# Shaping a minibinder for plant SUMO

The target was the small ubiquitin-related modifier (SUMO) of green plants.

Target sequence: MSSGAAAPNTEEDKKPEAGGAHINLKVKGQDGNEVFFRIKRNTQLKKLMNAYCDRQSVDFNAIAFLFDGRRLRAEQTPDELEMEDGDEIDAMLHQTGGSVV

Starting minibinder: SNMTPKELEERIKEVLKLLNELAGRFDPDIILSWDVKTGKAALLLLYDEDATREEVEEMLDEIERVVKEIGSPELERMFREMKRMVLEELDQ

Predicted structure:
């Protein structure tokens, strides 16, 4: 019989990942085009929104981005919204100058 | 004309392999664009608005090195297209 003392080890403590974990998000436009973003969970969604609007040749304020029925703001991050890999964002045309954001 | 879910998954895997191999050197944000009408995928490189031309060219060089190491013909074509677009932006 082998000596049976198990090494004490708490390796499963949740060590915070360095904040650079990436996820893939899909932005789906009204025309059916899809743009995938691989971004860090702590990246402000402003980068995603700007890139999307540039590719669609529209003003930043012309698009409303929706996640789970809620309007996204540029300063939010995937971490704050608890987004998961493969989540979808809807991009919808709206009137420039929306007051809430 | 529609890209199947399997074809899209394969293109995502190629981009993820590229980004994983770059992660130990620098950590670029790269967007995969997928055009439903043509079924074509494209890459976009995000860089800071105040980045210098030299900094962007160094990013492109590092990405190119990894793309060549992977050896995927599709990824190589996507990278060449991305590089052309980025250099055109820098020339303006």
């Amino acid at each position: 019989m082998s000596s049976g003392a198990a090494a004490p080890n708490t390796e499963e403590d949740k060590k915070p990942e360095a904040g650079g974990a990436h996820i893939n998000l899909k932005v789906k436009g009204q025309d059916g085009n899809e743009v995938f973003f691989r971004i860090k969970r702590n990246t402000q969604l402003k980068k995603l929104m700007n890139a999307y609007c540039d590719r669609q040749s529209v003003d930043f304020n012309a698009i409303a981005f929706l996640f789970d029925g809620r309007r996204l703001r540029a300063e939010q991050t995937p971490d704050e919204l608890e987004m998961e890999d493969g989540d979808e964002i809807d991009a919808m045309l709206h009137q420039t100058g929306g007051s809430v954001v | 004309s529609n890209m199947t879910p399997k074809e899209l998954e394969e293109r995502i895997k190629e981009v993820l392999k590229l980004l994983n191999e770059l992660a130990g050197r620098f950590d670029p944000d790269i967007i995969l664009s997928w055009d439903v009408k043509t079924g074509k995928a494209a890459l976009l490189l995000l860089y800071d608005e105040d980045a210098t031309r030299e900094e962007v060219e160094e990013m492109l060089d590092e990405i190119e090195r990894v793309v060549k190491e992977i050896g995927s013909p599709e990824l190589e074509r996507m990278f060449r297209e991305m590089k052309r677009m980025v250099l055109e932006e820098l020339d303006q």

All structures and binding outcomes described here were computed, and none came from an experiment.

## The first helix and the edge strand

For the L19F+F26V variant, predicted affinity rose relative to the starting design, making it the baseline, the design on which further steps were built. In the binder's first helix, Phe19 rested against target Arg38 as leucine had, while loop position 26 had no lasting contact either way. Binder Leu46 also reached target Phe37, and binder Asp48 formed a salt bridge with target Lys47. An aromatic face can suit arginine, but neither substitution was tried alone.

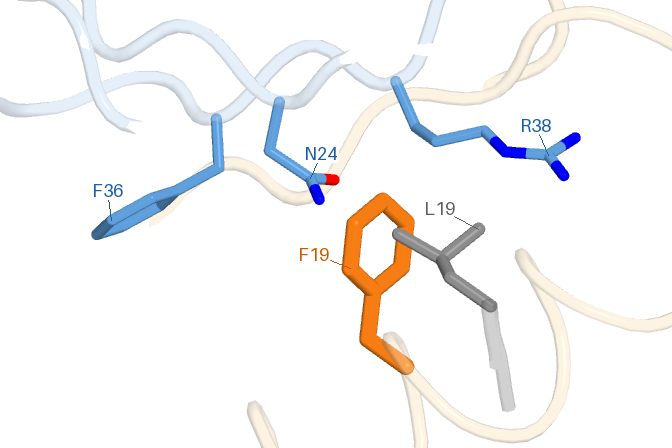
L19F near target Asn24, Phe36 and Arg38, with the old binder laid onto the new pose (old side chain gray, new orange, target blue). In every panel, a dashed line is a polar contact in that particular model; the text goes by what most predictions agree on, which may be fewer bonds.

Due to D35F, the modelled interaction was severely undermined. Asp35, on the binder strand that paired with the target's sheet, had only grazed target Asn33, yet phenylalanine left the binder without a reliable placement. So faint a contact did not explain the loss.

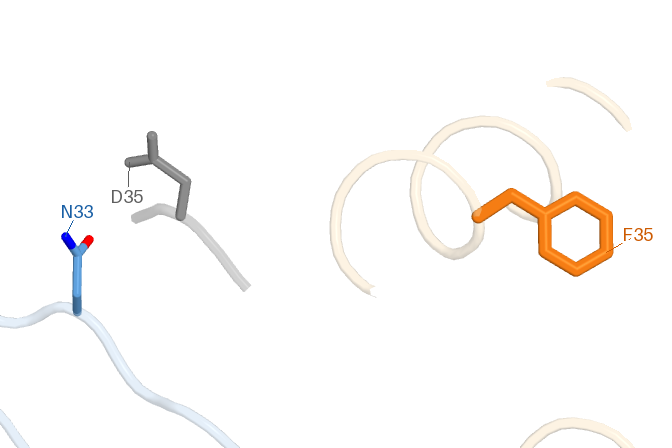
D35F laid onto the earlier pose, beside target Asn33.

Variant A23E+G24Y showed a loss in predicted affinity and was dropped. Binder Ala23 had brushed target Arg38, but Glu23 formed no steady contact despite its complementary charge. Neighbouring helix position 24 engaged the target neither as glycine nor as tyrosine.

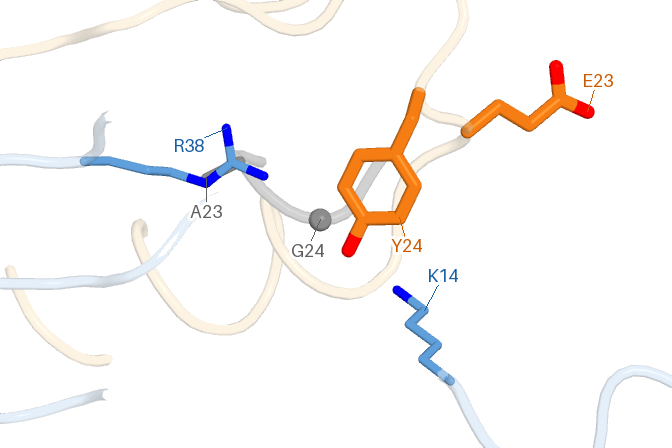
A23E+G24Y with target Lys14 and Arg38, the old binder laid onto the new pose.

With I12K+A51D in place, the binder far outperformed the baseline in predicted binding and replaced it. Binder Ile12 had no steady partner in the preceding design, whereas Lys12 reached from the first helix to form a salt bridge with target Glu34. Loop position 51 of the binder made no lasting contact before or after. The charge pair may have helped, though this step did not isolate it.

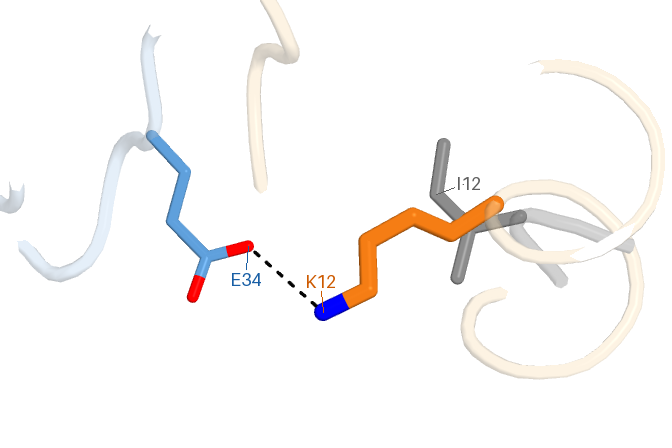
I12K with target Glu34.

For the A23W variant, computed affinity fell sharply, and the binder kept Ala23. Both residues lay against target Arg38 and shared a backbone hydrogen bond with it. The contacts offered no explanation, though this helix position may have had little room for a large ring.

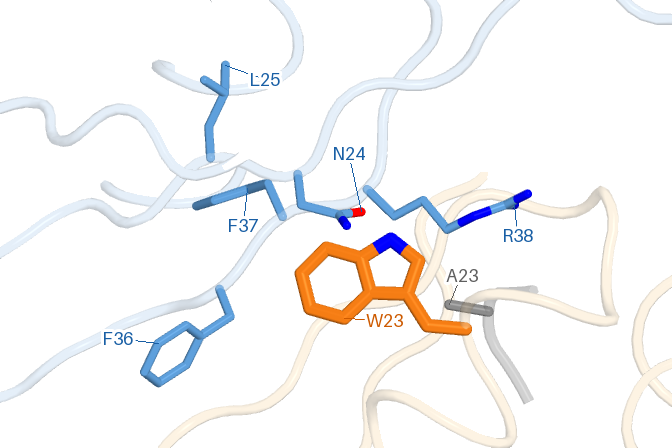
A23W among target Asn24, Leu25, Phe36, Phe37 and Arg38.

## Around the target's phenylalanines

D29G+I31V undermined the predicted interaction and was set aside. In a binder loop, Asp29 had hydrogen-bonded to target His22, Thr43 and the Lys40 backbone, touched Ile39 and formed a salt bridge with Lys47. Glycine merely skimmed target Arg38. On the binder strand, Val31 kept isoleucine's contact with target Phe37, so the lost polar network seemed the likelier cause.

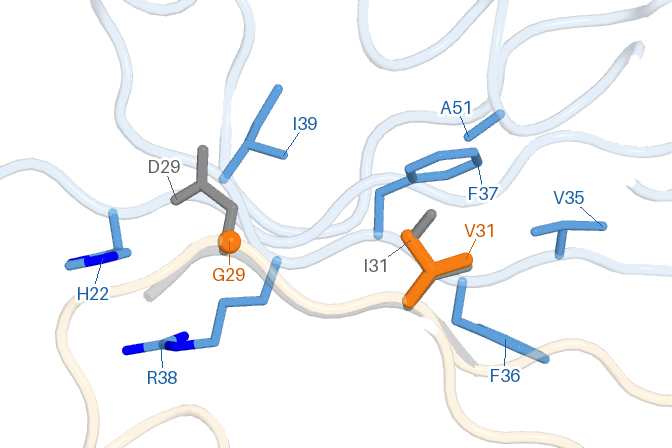
D29G+I31V with target residues including His22, Phe37, Arg38 and Ile39.

Variant L16S brought a large loss in predicted affinity. Leu16, in the binder's first helix, had leaned on target Phe36, and serine held no steady contact. A short polar side chain was probably a poor cover for that hydrophobic ring.

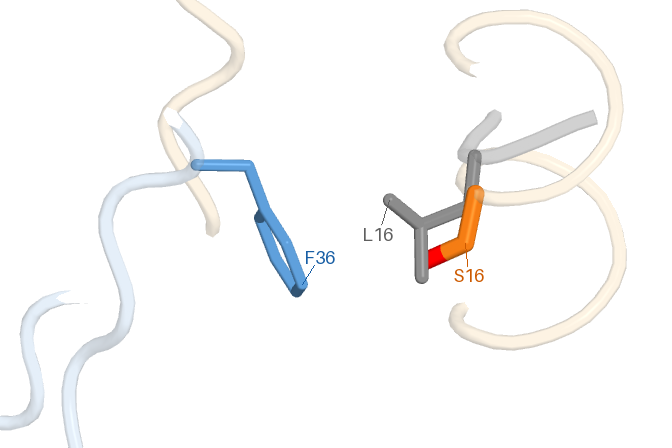
L16S with target Phe36.

With L16I+V36K in place, the binder was predicted to fall far short of the baseline. Its Ile16 still met target Phe36. In the loop after the binder strand, Lys36 kept valine's contact with target Gly32 and the backbone hydrogen bond to Asn33, but no longer nestled against Asn33. Either the altered branching at 16 or the long, charged side chain at 36 could have been responsible.

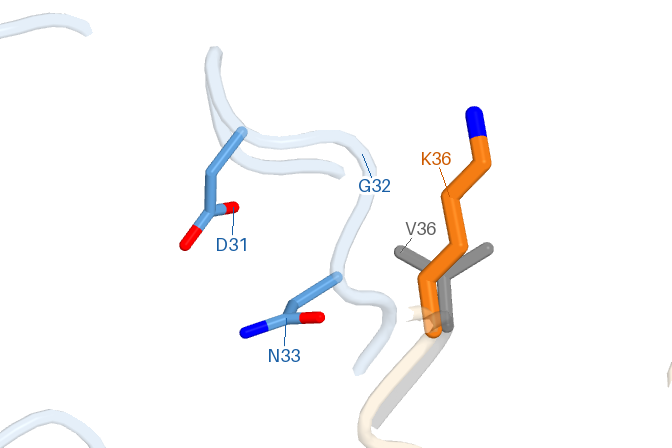
V36K beside target Asp31, Gly32 and Asn33.

For the L16W variant, expected affinity dropped steeply, so the binder retained Leu16. Tryptophan still touched target Phe36, and binder Asn20 even gained a hydrogen bond to target Asn24. Taken with the serine and isoleucine variants, this suggested that the site needed leucine's shape as well as its hydrophobicity.

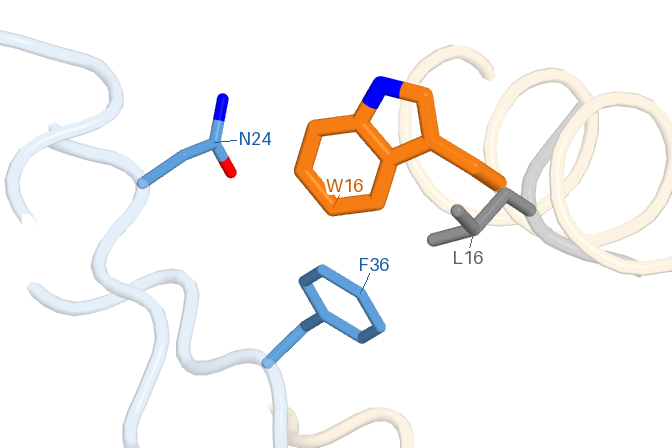
L16W with target Asn24 and Phe36.

Due to I31A, the modelled interaction was greatly reinforced, and this variant became the baseline. Alanine preserved the binder strand's contact with target Phe37. Binder Leu46 now reached target Ala51, and binder Glu49 formed a salt bridge with target Lys46, although binder Leu32 lost its side-chain contact with target Phe36. Trimming the bulk may have let the neighbouring binder loop settle against the target's helix.

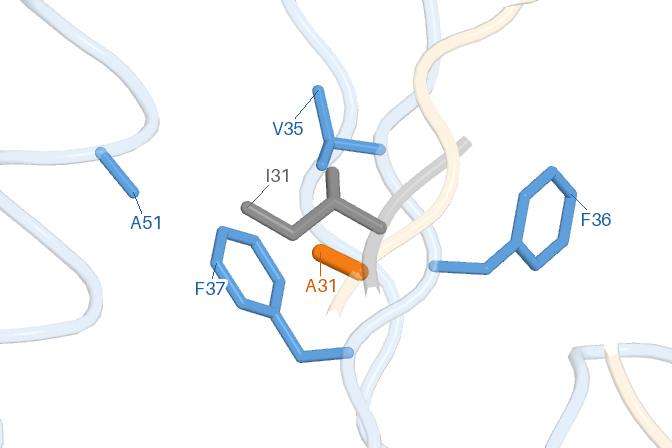
I31A among target Val35, Phe36, Phe37 and Ala51.

## The flanks of the paired strands

Variant D27I+K37Q showed essentially no change in predicted affinity and was not kept. Binder Ile27 gave up aspartate's salt bridge with target Lys40, but had backbone hydrogen bonds to both target His22 and Lys40. Binder Asp29 took over the salt bridge, which may have compensated. Loop position 37 of the binder only grazed target Asn33 with either residue.

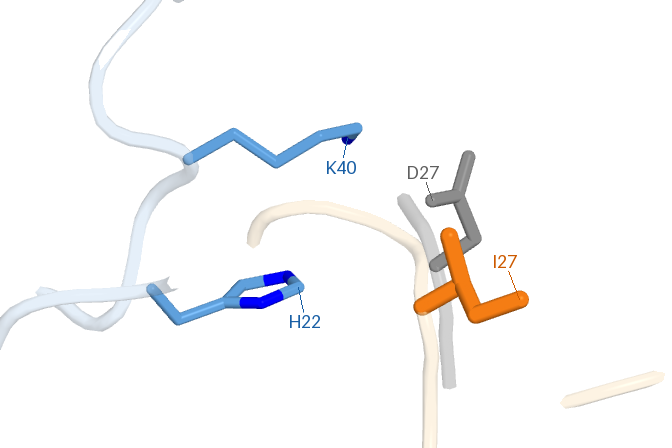
D27I with target His22 and Lys40.

With W34F in place, the binder roughly matched the baseline in computed affinity, and Trp34 stayed. Both residues paired with target Glu34 through a backbone hydrogen bond, which requires no particular ring. Binder Ser33 lost its contact with target Val35 at no evident cost.

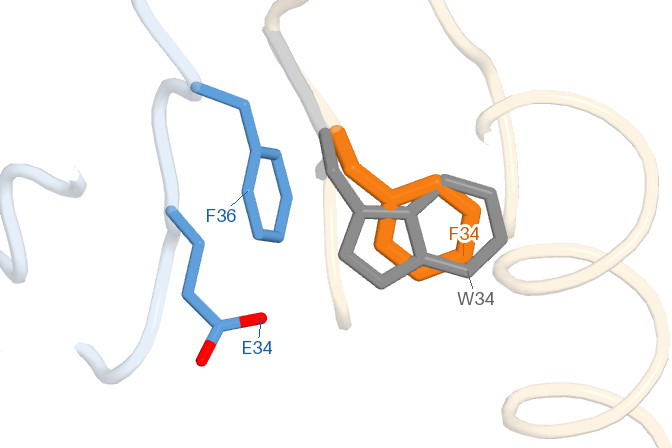
W34F with target Glu34 and Phe36.

For the K12I+N20E variant, predicted affinity stayed about level, leaving the baseline in place. Binder Lys12 had bridged to target Glu34 and lain against Phe36, while isoleucine only brushed that ring. Binder position 20 had no steady partner either way, and binder Leu32 regained its contact with target Phe36. The salt bridge therefore looked dispensable here, or its loss was offset.

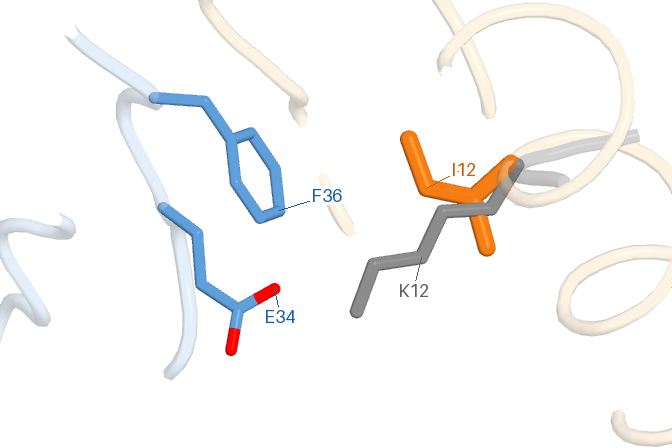
K12I with target Glu34 and Phe36.

Due to D35L, the predicted interaction was badly weakened. As with phenylalanine, no dependable bound arrangement emerged, although binder Asp35 had made only glancing contact with target Asn33. The position appeared intolerant of hydrophobic replacements, for reasons the contacts did not reveal.

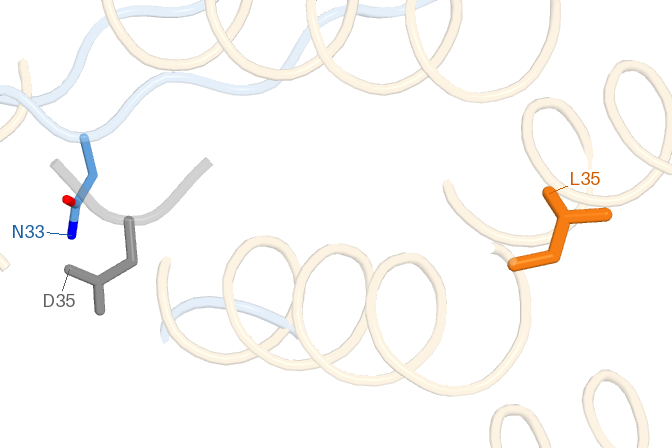
D35L laid onto the earlier pose, beside target Asn33.

Variant K12F+S33D suffered a large loss in computed affinity and could not be placed reliably on the target. In the baseline, binder Lys12 had engaged target Glu34 and Phe36, while binder Ser33 touched target Val35 and Arg55 and hydrogen-bonded to the latter. Aspartate might seem a natural partner for arginine, but it is costly to bury and tends to suit strands poorly. The blame could not be divided between the substitutions.

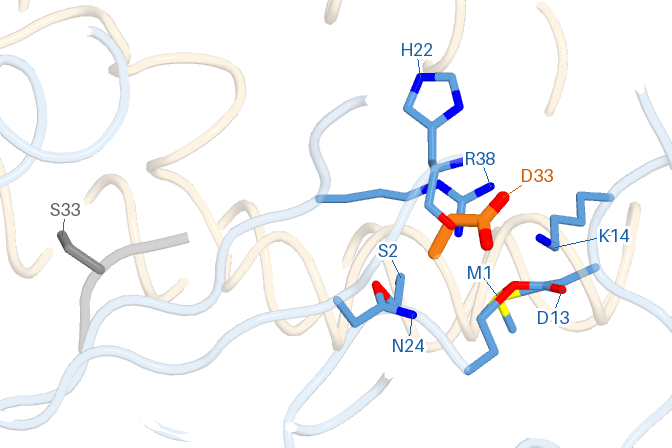
S33D laid onto the earlier pose, with target residues including His22, Asn24 and Arg38.

## The binder's sheet and adjoining loop

With A31G in place, the binder was predicted to bind about as well as the baseline, which kept Ala31. Alanine had sat against target Phe37, whereas glycine only skimmed Phe36 and Phe37. Being small apparently mattered more at this strand position than the contact itself.

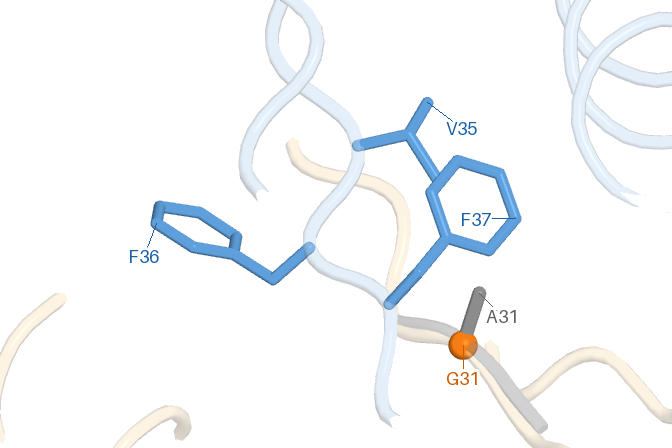
A31G with target Val35, Phe36 and Phe37.

For the D27E+L32A variant, predicted affinity fell heavily, with no convincing bound structure. Binder Asp27 had made a backbone hydrogen bond to target His22 and a salt bridge with Lys40, and binder Leu32 had paired backbones with target Phe36. Glutamate lengthened the loop's side chain, and alanine may have destabilized the strand, but their effects were not separated.

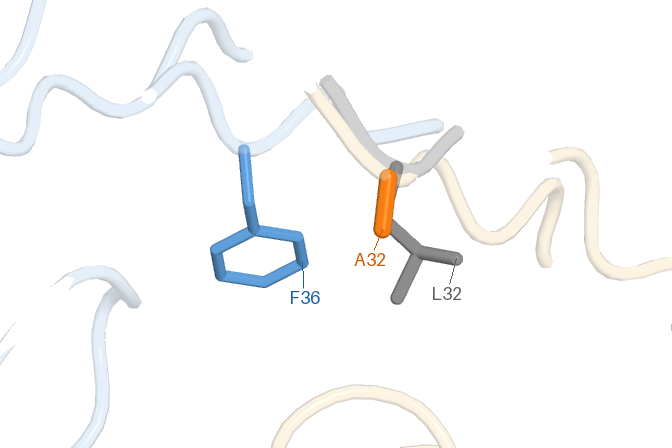
L32A laid onto the earlier pose, beside target Phe36.

A31W+L32W strongly undermined the modelled interaction. Binder Trp31 spread beyond target Phe37 to Val35, Ala51 and Arg55, and binder Trp32 added side-chain contact to its backbone bond with target Phe36. Binder Asp29 gained a salt bridge with target Lys47 but lost its bond to the Lys40 backbone. Binder Phe19 also left target Phe36, and binder Asp27 lost its bond to target His22. The bulky rings plausibly wedged the surrounding interface apart.

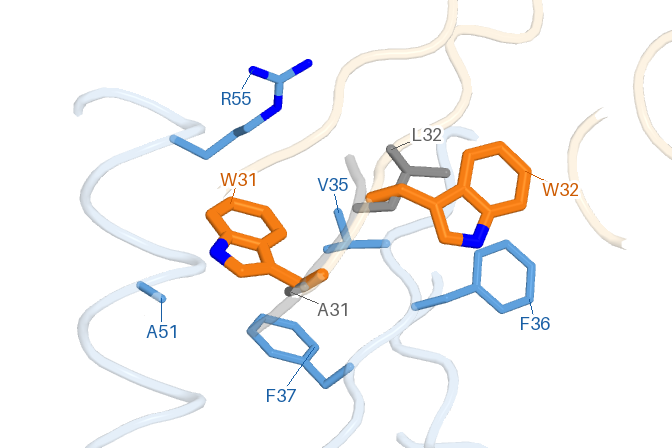
A31W+L32W among target Val35, Phe36, Phe37, Ala51 and Arg55.

Variant L32I+L44S gave no appreciable change in predicted affinity and was not adopted. Binder Ile32 kept the backbone pairing with target Phe36 and added side-chain contact. On the binder's second strand, Ser44 hydrogen-bonded to target Arg55, against which leucine had rested, and binder Leu43 gained a backbone bond to the same arginine. Meanwhile, binder Ser33 lost its bond to that arginine, and binder Val36 its packing against target Asn33. The exchanges seemed to balance.

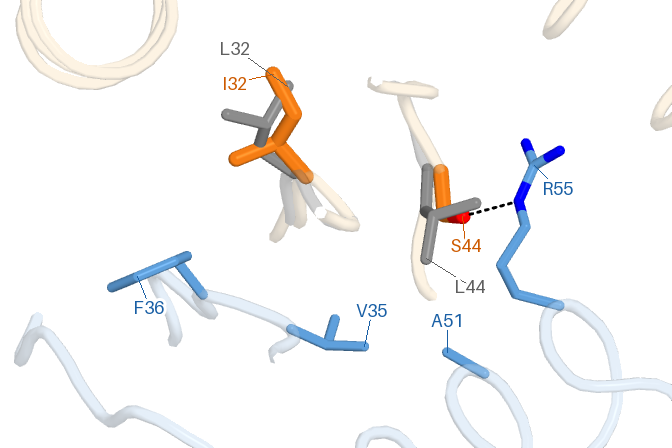
L32I+L44S with target Val35, Phe36, Ala51 and Arg55.

## The interface as a whole

The best design carried I12K+L19F+F26V+I31A+A51D and ranked far above the start in predicted binding, with a confidently modelled interface.

Final sequence: SNMTPKELEERKKEVLKLFNELAGRVDPDIALSWDVKTGKAALLLLYDEDDTREEVEEMLDEIERVVKEIGSPELERMFREMKRMVLEELDQ

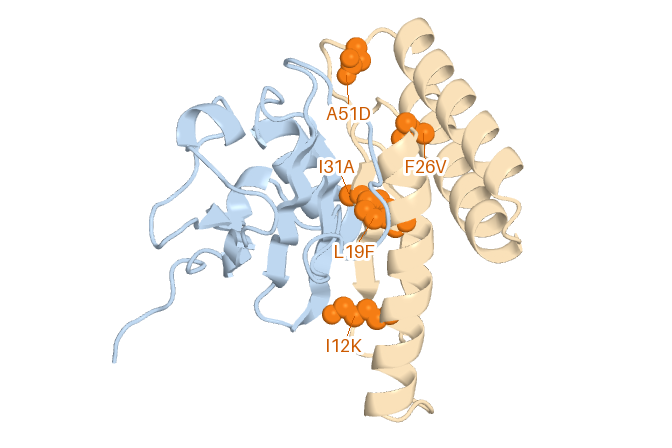
The final complex, with the target pale blue, the binder pale orange and side chains that differ from the start shown as orange spheres.

The predictions favored a binder that extended the target's sheet, pairing the backbones of its Ile30, Leu32 and Trp34 with target Arg38, Phe36 and Glu34. Within that binder strand, position 31 did best as alanine or glycine opposite target Phe37, and position 34 accepted tryptophan or phenylalanine. On the binder's first helix, the favored arrangement had Leu16 and Phe19 covering target Phe36 and a small Ala23 beside target Arg38.

Polar contacts surrounded this core. The predictions supported keeping binder Asp29 near target Lys40 and Thr43, and binder Ser33 near target Arg55, although both were changed only in pairs of substitutions. The salt bridges from binder Lys12 and Asp27 looked more negotiable, as did leucine or serine at position 44.

The binder changes most clearly disfavored were serine or tryptophan at 16, tryptophan at 23, tryptophans at 31 and 32 together, and hydrophobic replacements for Asp35. In these models, SUMO preferred side chains sized to fit around the paired strands, and extra contacts from bulky residues were no guarantee of tighter binding.